The target is an exonuclease from Ruminococcus.

Target sequence: MKDEFVVIDITTNGLDEDAEIVSFAALRFENGVPTERFFEYVNSGAVLSDSVSEILGITDDTLQRYGTTMEDAYWQFIEFCYDSNLVTMHHDFDNKFIERIRKDYDLPALENRFTNLDTLFHLTFNRGYSTLFAEKQFGITTDETGSWRHLDVAGKAYIALSSKK

Starting minibinder: LYEEAEKLLNQFLSALAEAANSGDFKEKAEKVLEEFIEEILELMEELEEEDDDEEDEEEKEELREAIFYVYKLFDKALDRYAERRREKERQ

All structures and binding outcomes here are computed predictions, not measurements.

## Variant 1

The binder's Glu65 forms a salt bridge with target Lys96, while its Ala77 and Glu83 graze target Ile55 and Thr145/Gly146, respectively. Is this binder improved by E65L+A77L+E83I?

It appears not; predicted binding hardly changes, and the starting design remains the parent. Leu65 rests on target Phe93 and Lys96, Leu77 on Ile55, and Ile83 on Gly146. The added packing may offset the lost salt bridge.

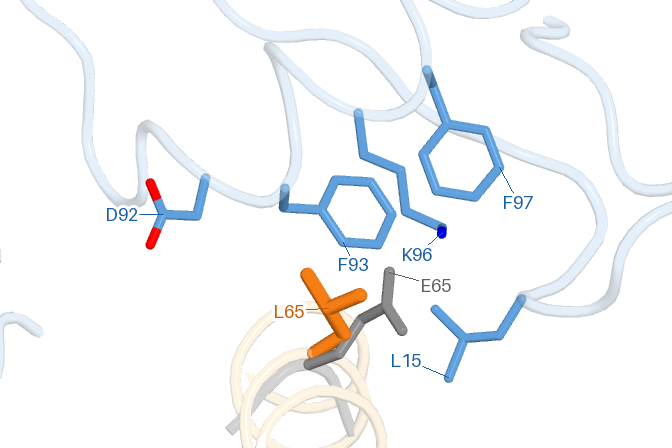
E65L, with the old side chain gray, the new one orange, and target residues including Phe93 and Lys96 blue. Dashes in these pictures mark polar contacts in a single prediction; the discussion ignores those that don't recur across predictions.

## Variant 2

Binder Ala17 sits against target Ser51 and Glu54. Does A17G lose or gain affinity?

It is predicted to lose affinity and is dropped. Gly17 keeps no steady contact, so removing the methyl group probably costs packing and may loosen the first helix.

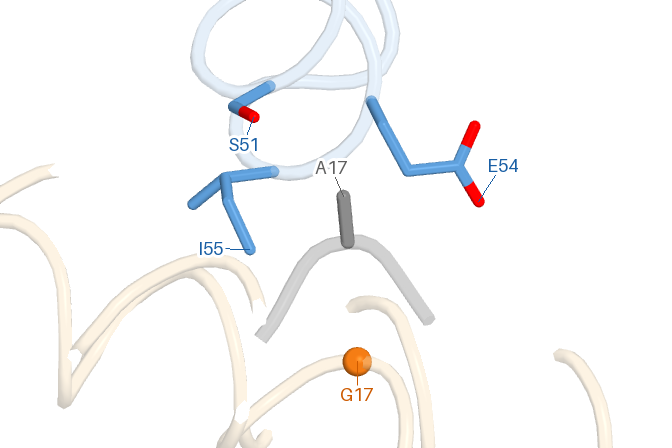
A17G beside target Ser51, Glu54 and Ile55.

## Variant 3

Ala20, in the binder's first helix, has no lasting contact with the target. Is A20L likely to gain or lose affinity?

A large gain is predicted, and this becomes the parent. Leu20 reaches target Ile55, probably burying hydrophobic surface that alanine is too short to cover.

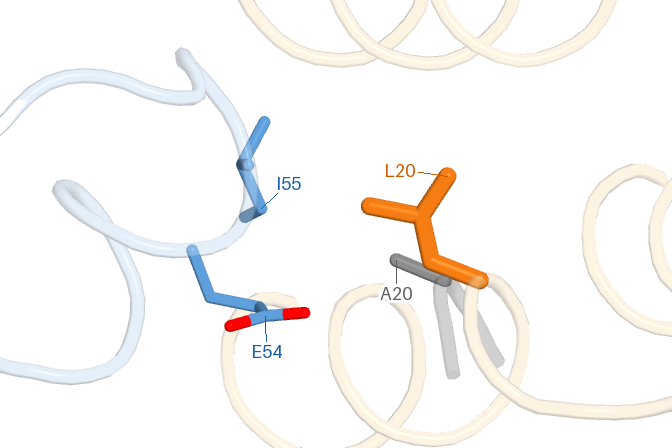
A20L beside target Glu54 and Ile55.

## Variant 4

Binder Leu16 and Leu20 both touch target Ile55. The binder's Asp79 contacts target Gly146, pairs with Arg149 and hydrogen-bonds to the backbone and side chain of His150. Would you expect L16V+L20F+D79E to help engagement?

No, it is predicted to hinder engagement greatly, so the parent stays. Val16 still meets target Ile55, but Phe20 lies on Glu54 instead, and Glu79 loses the bond to the His150 backbone. Poorer coverage of Ile55 is a plausible cause, though no edit is isolated.

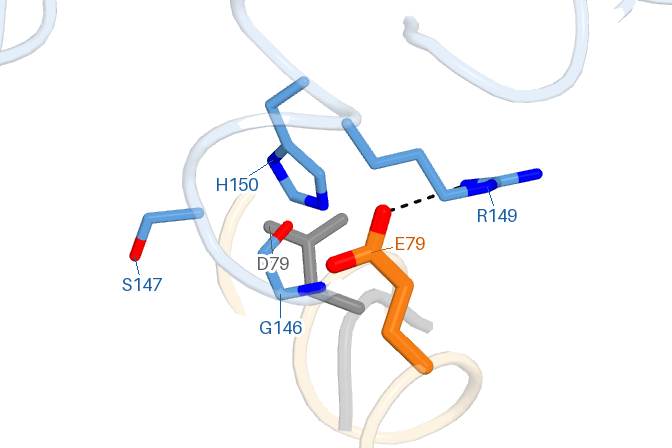
D79E near target Gly146, Arg149 and His150.

## Variant 5

Binder Lys26 skims target Leu132, Glu65 pairs with target Lys96, and Asp79 holds target Gly146, Arg149 and His150. Is the binder improved by K26E+E65A+D79E?

It appears not; computed binding is about level, and the parent is kept. Glu26 has no steady partner, Ala65 meets target Leu15, and the salt bridges to Lys96 and Arg149 disappear. A new one between binder Arg84 and target Glu54 may compensate.

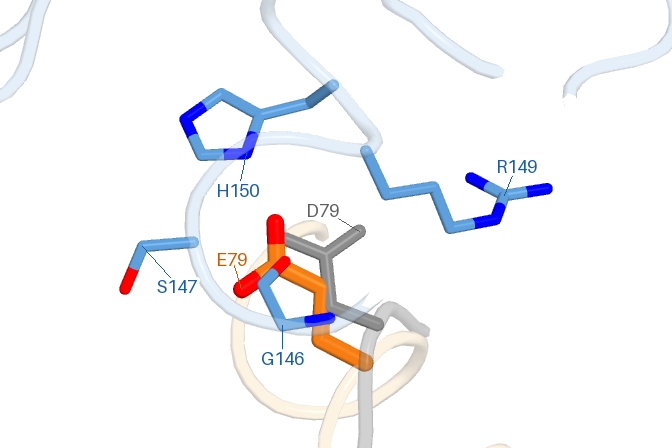
D79E with target Gly146, Ser147, Arg149 and His150.

## Variant 6

Glu6, in the binder's first helix, makes no regular target contact. Does E6L lose or gain affinity relative to the parent?

It loses predicted affinity and is discarded. Leu6 also finds no partner, while binder Glu30 slips off target Leu132. The contacts do not clearly explain the loss.

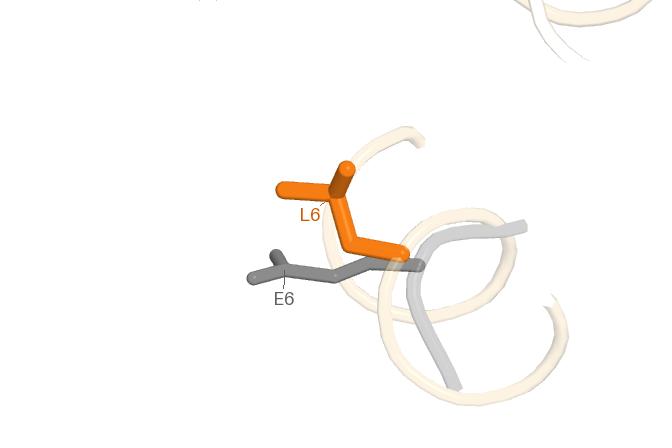
E6L, with no target residue close enough to draw.

## Variant 7

Phe68, in the binder's third helix, lies against target His90 and Phe93. Is F68I likely to gain or lose affinity?

Likely neither; predicted affinity holds, and the parent stands. Ile68 keeps both partners, although neighbouring binder residues shed some packing. An aromatic ring therefore seems dispensable here.

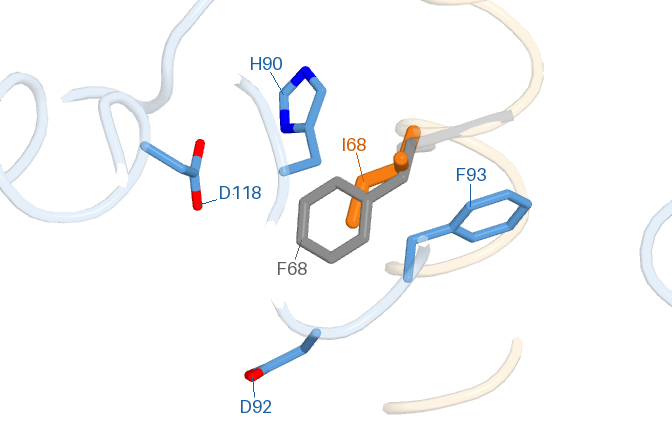
F68I near target His90 and Phe93.

## Variant 8

Arg64, also in the binder's third helix, has no steady target partner. Would you expect R64G to help engagement?

No, modelled binding is far worse, and the edit is dropped. Gly64 likewise has no partner, and binder Asp79 loses its packing against target Gly146. That explains little; glycine may weaken the helix in this particular parent.

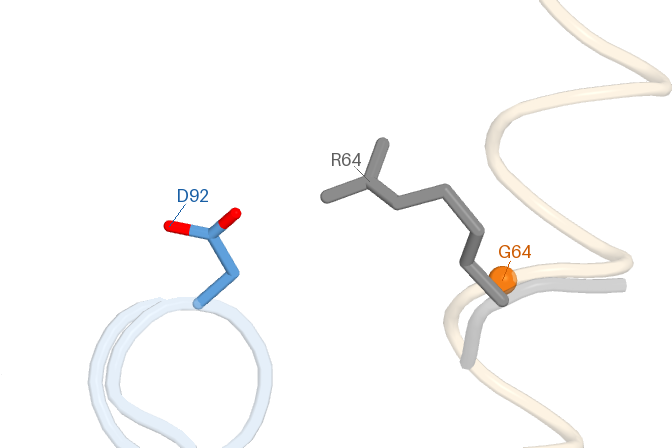
R64G near target Asp92.

## Variant 9

Binder Ala17 touches target Glu54. Lys72 forms salt bridges with target Asp9 and Asp94, bonds to the Ile10 backbone and contacts Phe93, while binder Asp75 hydrogen-bonds to target Thr131 and touches His150. Is the binder improved by A17K+K72M+D75T?

It appears not; predicted binding worsens, and the parent stays. Lys17 spreads over target Asp50, Ser51 and Glu54, and Thr75 meets target Arg149 and His150, but Met72 makes only glancing contact. Losing the lysine's charge in an acidic site is a likely cause, though the other edits may contribute.

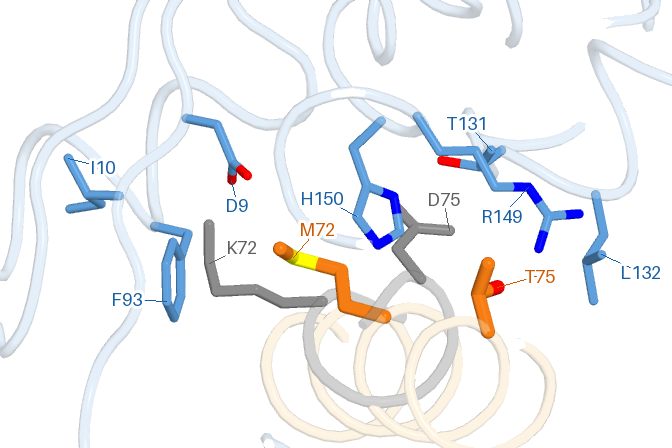
K72M+D75T among target residues including Asp9, Ile10, Thr131 and His150.

## Variant 10

Binder Leu41 and Glu59 have no steady target contacts. Lys76 pairs with target Asp9, hydrogen-bonds to Thr11 and touches Leu56 and His150. Does L41E+E59L+K76N lose or gain affinity?

It gains predicted affinity and becomes the parent. Asn76 keeps target Leu56 and hydrogen-bonds to His150, while binder Glu41 and Leu59 stay off the interface. A short, neutral side chain may fit better beside binder Lys72, but the other edits could act through the fold.

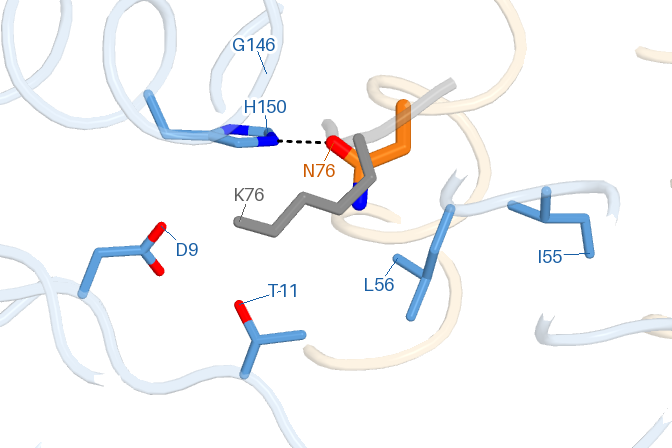
K76N near target Asp9, Thr11, Leu56 and His150.

## Variant 11

Binder Glu65 now pairs with target Lys96 while lying against the like-charged Asp92. Leu73 contacts target Ile55 and Leu56, and binder Leu78 brushes target Leu132. Is E65I+L73I+L78F likely to gain or lose affinity?

A loss is predicted, so the parent remains. Ile65 rests on target Asp92, Phe93 and Lys96, and Phe78 on Leu132. However, Ile73 loses target Leu56, and binder Asp75 loses a salt bridge with target Arg149. Those losses, or isoleucine's poorer fit in helices, may outweigh the added packing.

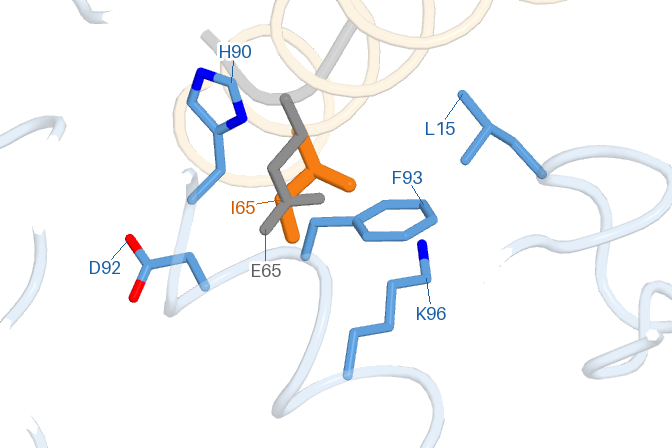
E65I near target Asp92, Phe93 and Lys96.

## Variant 12

Binder Ala66 only just reaches target Leu15. Would you expect A66V to help engagement?

No, modelled engagement seems unaffected, and the edit is not kept. Val66 settles against Leu15, but binder Glu61 loses its packing on target Asp92. The extra burial may be too small to matter.

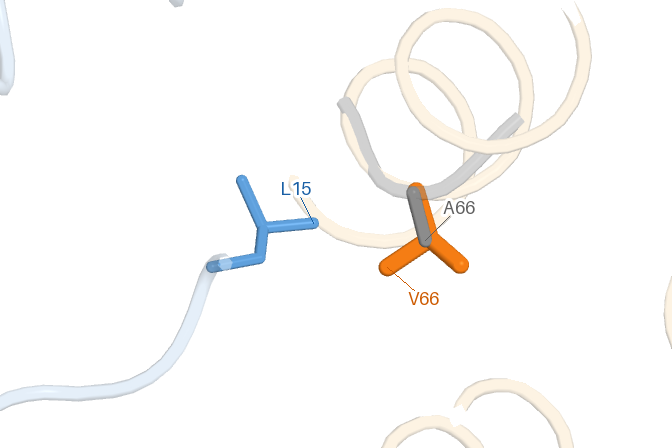
A66V beside target Leu15.

## Variant 13

Binder Lys26 now lacks a steady partner, and Leu73 contacts target Ile55 and Leu56. Binder Asp79 touches target Thr145, bonds to the Gly146 backbone and pairs with Arg149. Is the binder improved by K26E+L73M+D79E?

It appears so; predicted binding improves, making this the parent. Met73 adds target Val52 to its partners, Glu79 keeps Thr145 and Gly146 but loses Arg149, and Glu26 stays off the interface. Methionine's flexible reach plausibly helps, especially as the other two edits appeared in the neutral variant 5, but it is never tested alone.

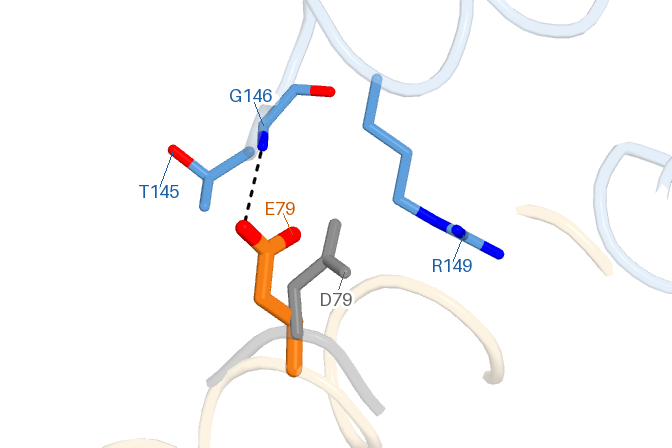
D79E near target Thr145, Gly146 and Arg149.

## Variant 14

Glu34, in the binder's second helix, has no lasting target contact. Does E34D lose or gain affinity?

Neither is predicted, and the parent is unchanged. Asp34 also lacks a partner, so shortening the side chain while keeping its charge probably matters little.

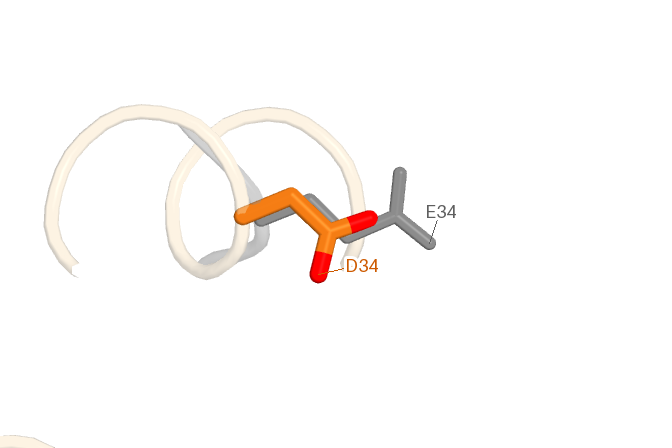
E34D, with no target residue near enough to show.

## Variant 15

Binder Leu1 and Arg64 graze target Leu15 and His90, respectively, and binder Arg84 pairs with target Glu54. Is L1G+R64G+R84K likely to gain or lose affinity?

Likely neither; computed affinity holds, and the parent stays. Gly1 has no steady contact, Gly64 still skims His90, and Lys84 preserves the salt bridge. Given variant 8, the cost of R64G apparently depends on the surrounding sequence, for reasons the contacts do not reveal.

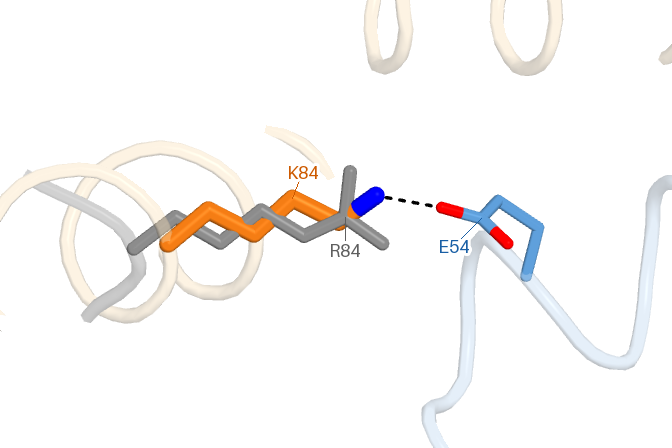
R84K beside target Glu54.

## What the predictions favor

The best design is variant 13, which carries A20L+K26E+L41E+E59L+L73M+K76N+D79E and is predicted to bind far better than the start.

Final sequence: LYEEAEKLLNQFLSALAEALNSGDFEEKAEKVLEEFIEEIEELMEELEEEDDDEEDEELKEELREAIFYVYKMFDNALERYAERRREKERQ

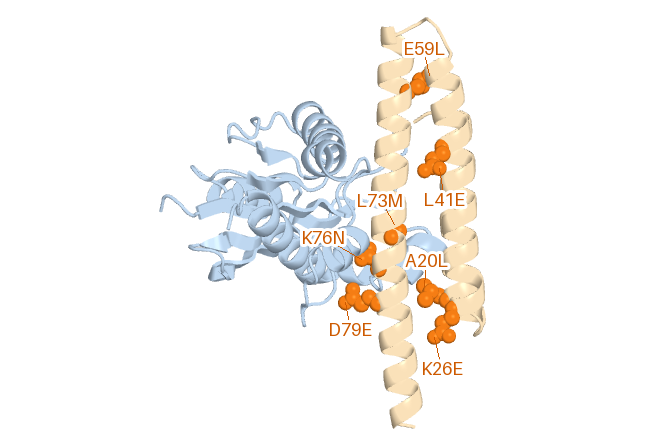
The final complex, with the target pale blue, the binder pale orange and side chains that differ from the start as orange spheres.

The predictions chiefly favor hydrophobic coverage of target Val52, Ile55 and Leu56. Binder Leu20 has the clearest support, joined by Leu16 and Met73, with Ala17 packing alongside. On a second patch, binder position 68 accepts phenylalanine or isoleucine against target His90 and Phe93. The binder's Tyr69, never edited, bonds to the backbone of target Thr12 and Gly14.

Elsewhere, the favored design is polar. Binder Lys72 supplies positive charge to target Asp9, Asp75 pairs with target Arg149, Asn76 bonds to target His150, and Glu79 reaches the backbone of target Gly146. Either arginine or lysine at binder position 84 pairs with target Glu54.

The predictions disfavor glycine at binder position 17, leucine at 6 and, in one background, glycine at 64. They also disfavor combinations that remove the charge of Lys72 or reduce coverage of target Ile55 or Leu56. Extra hydrophobic bulk at binder positions 65 and 66 shows no predicted benefit in the variants tried.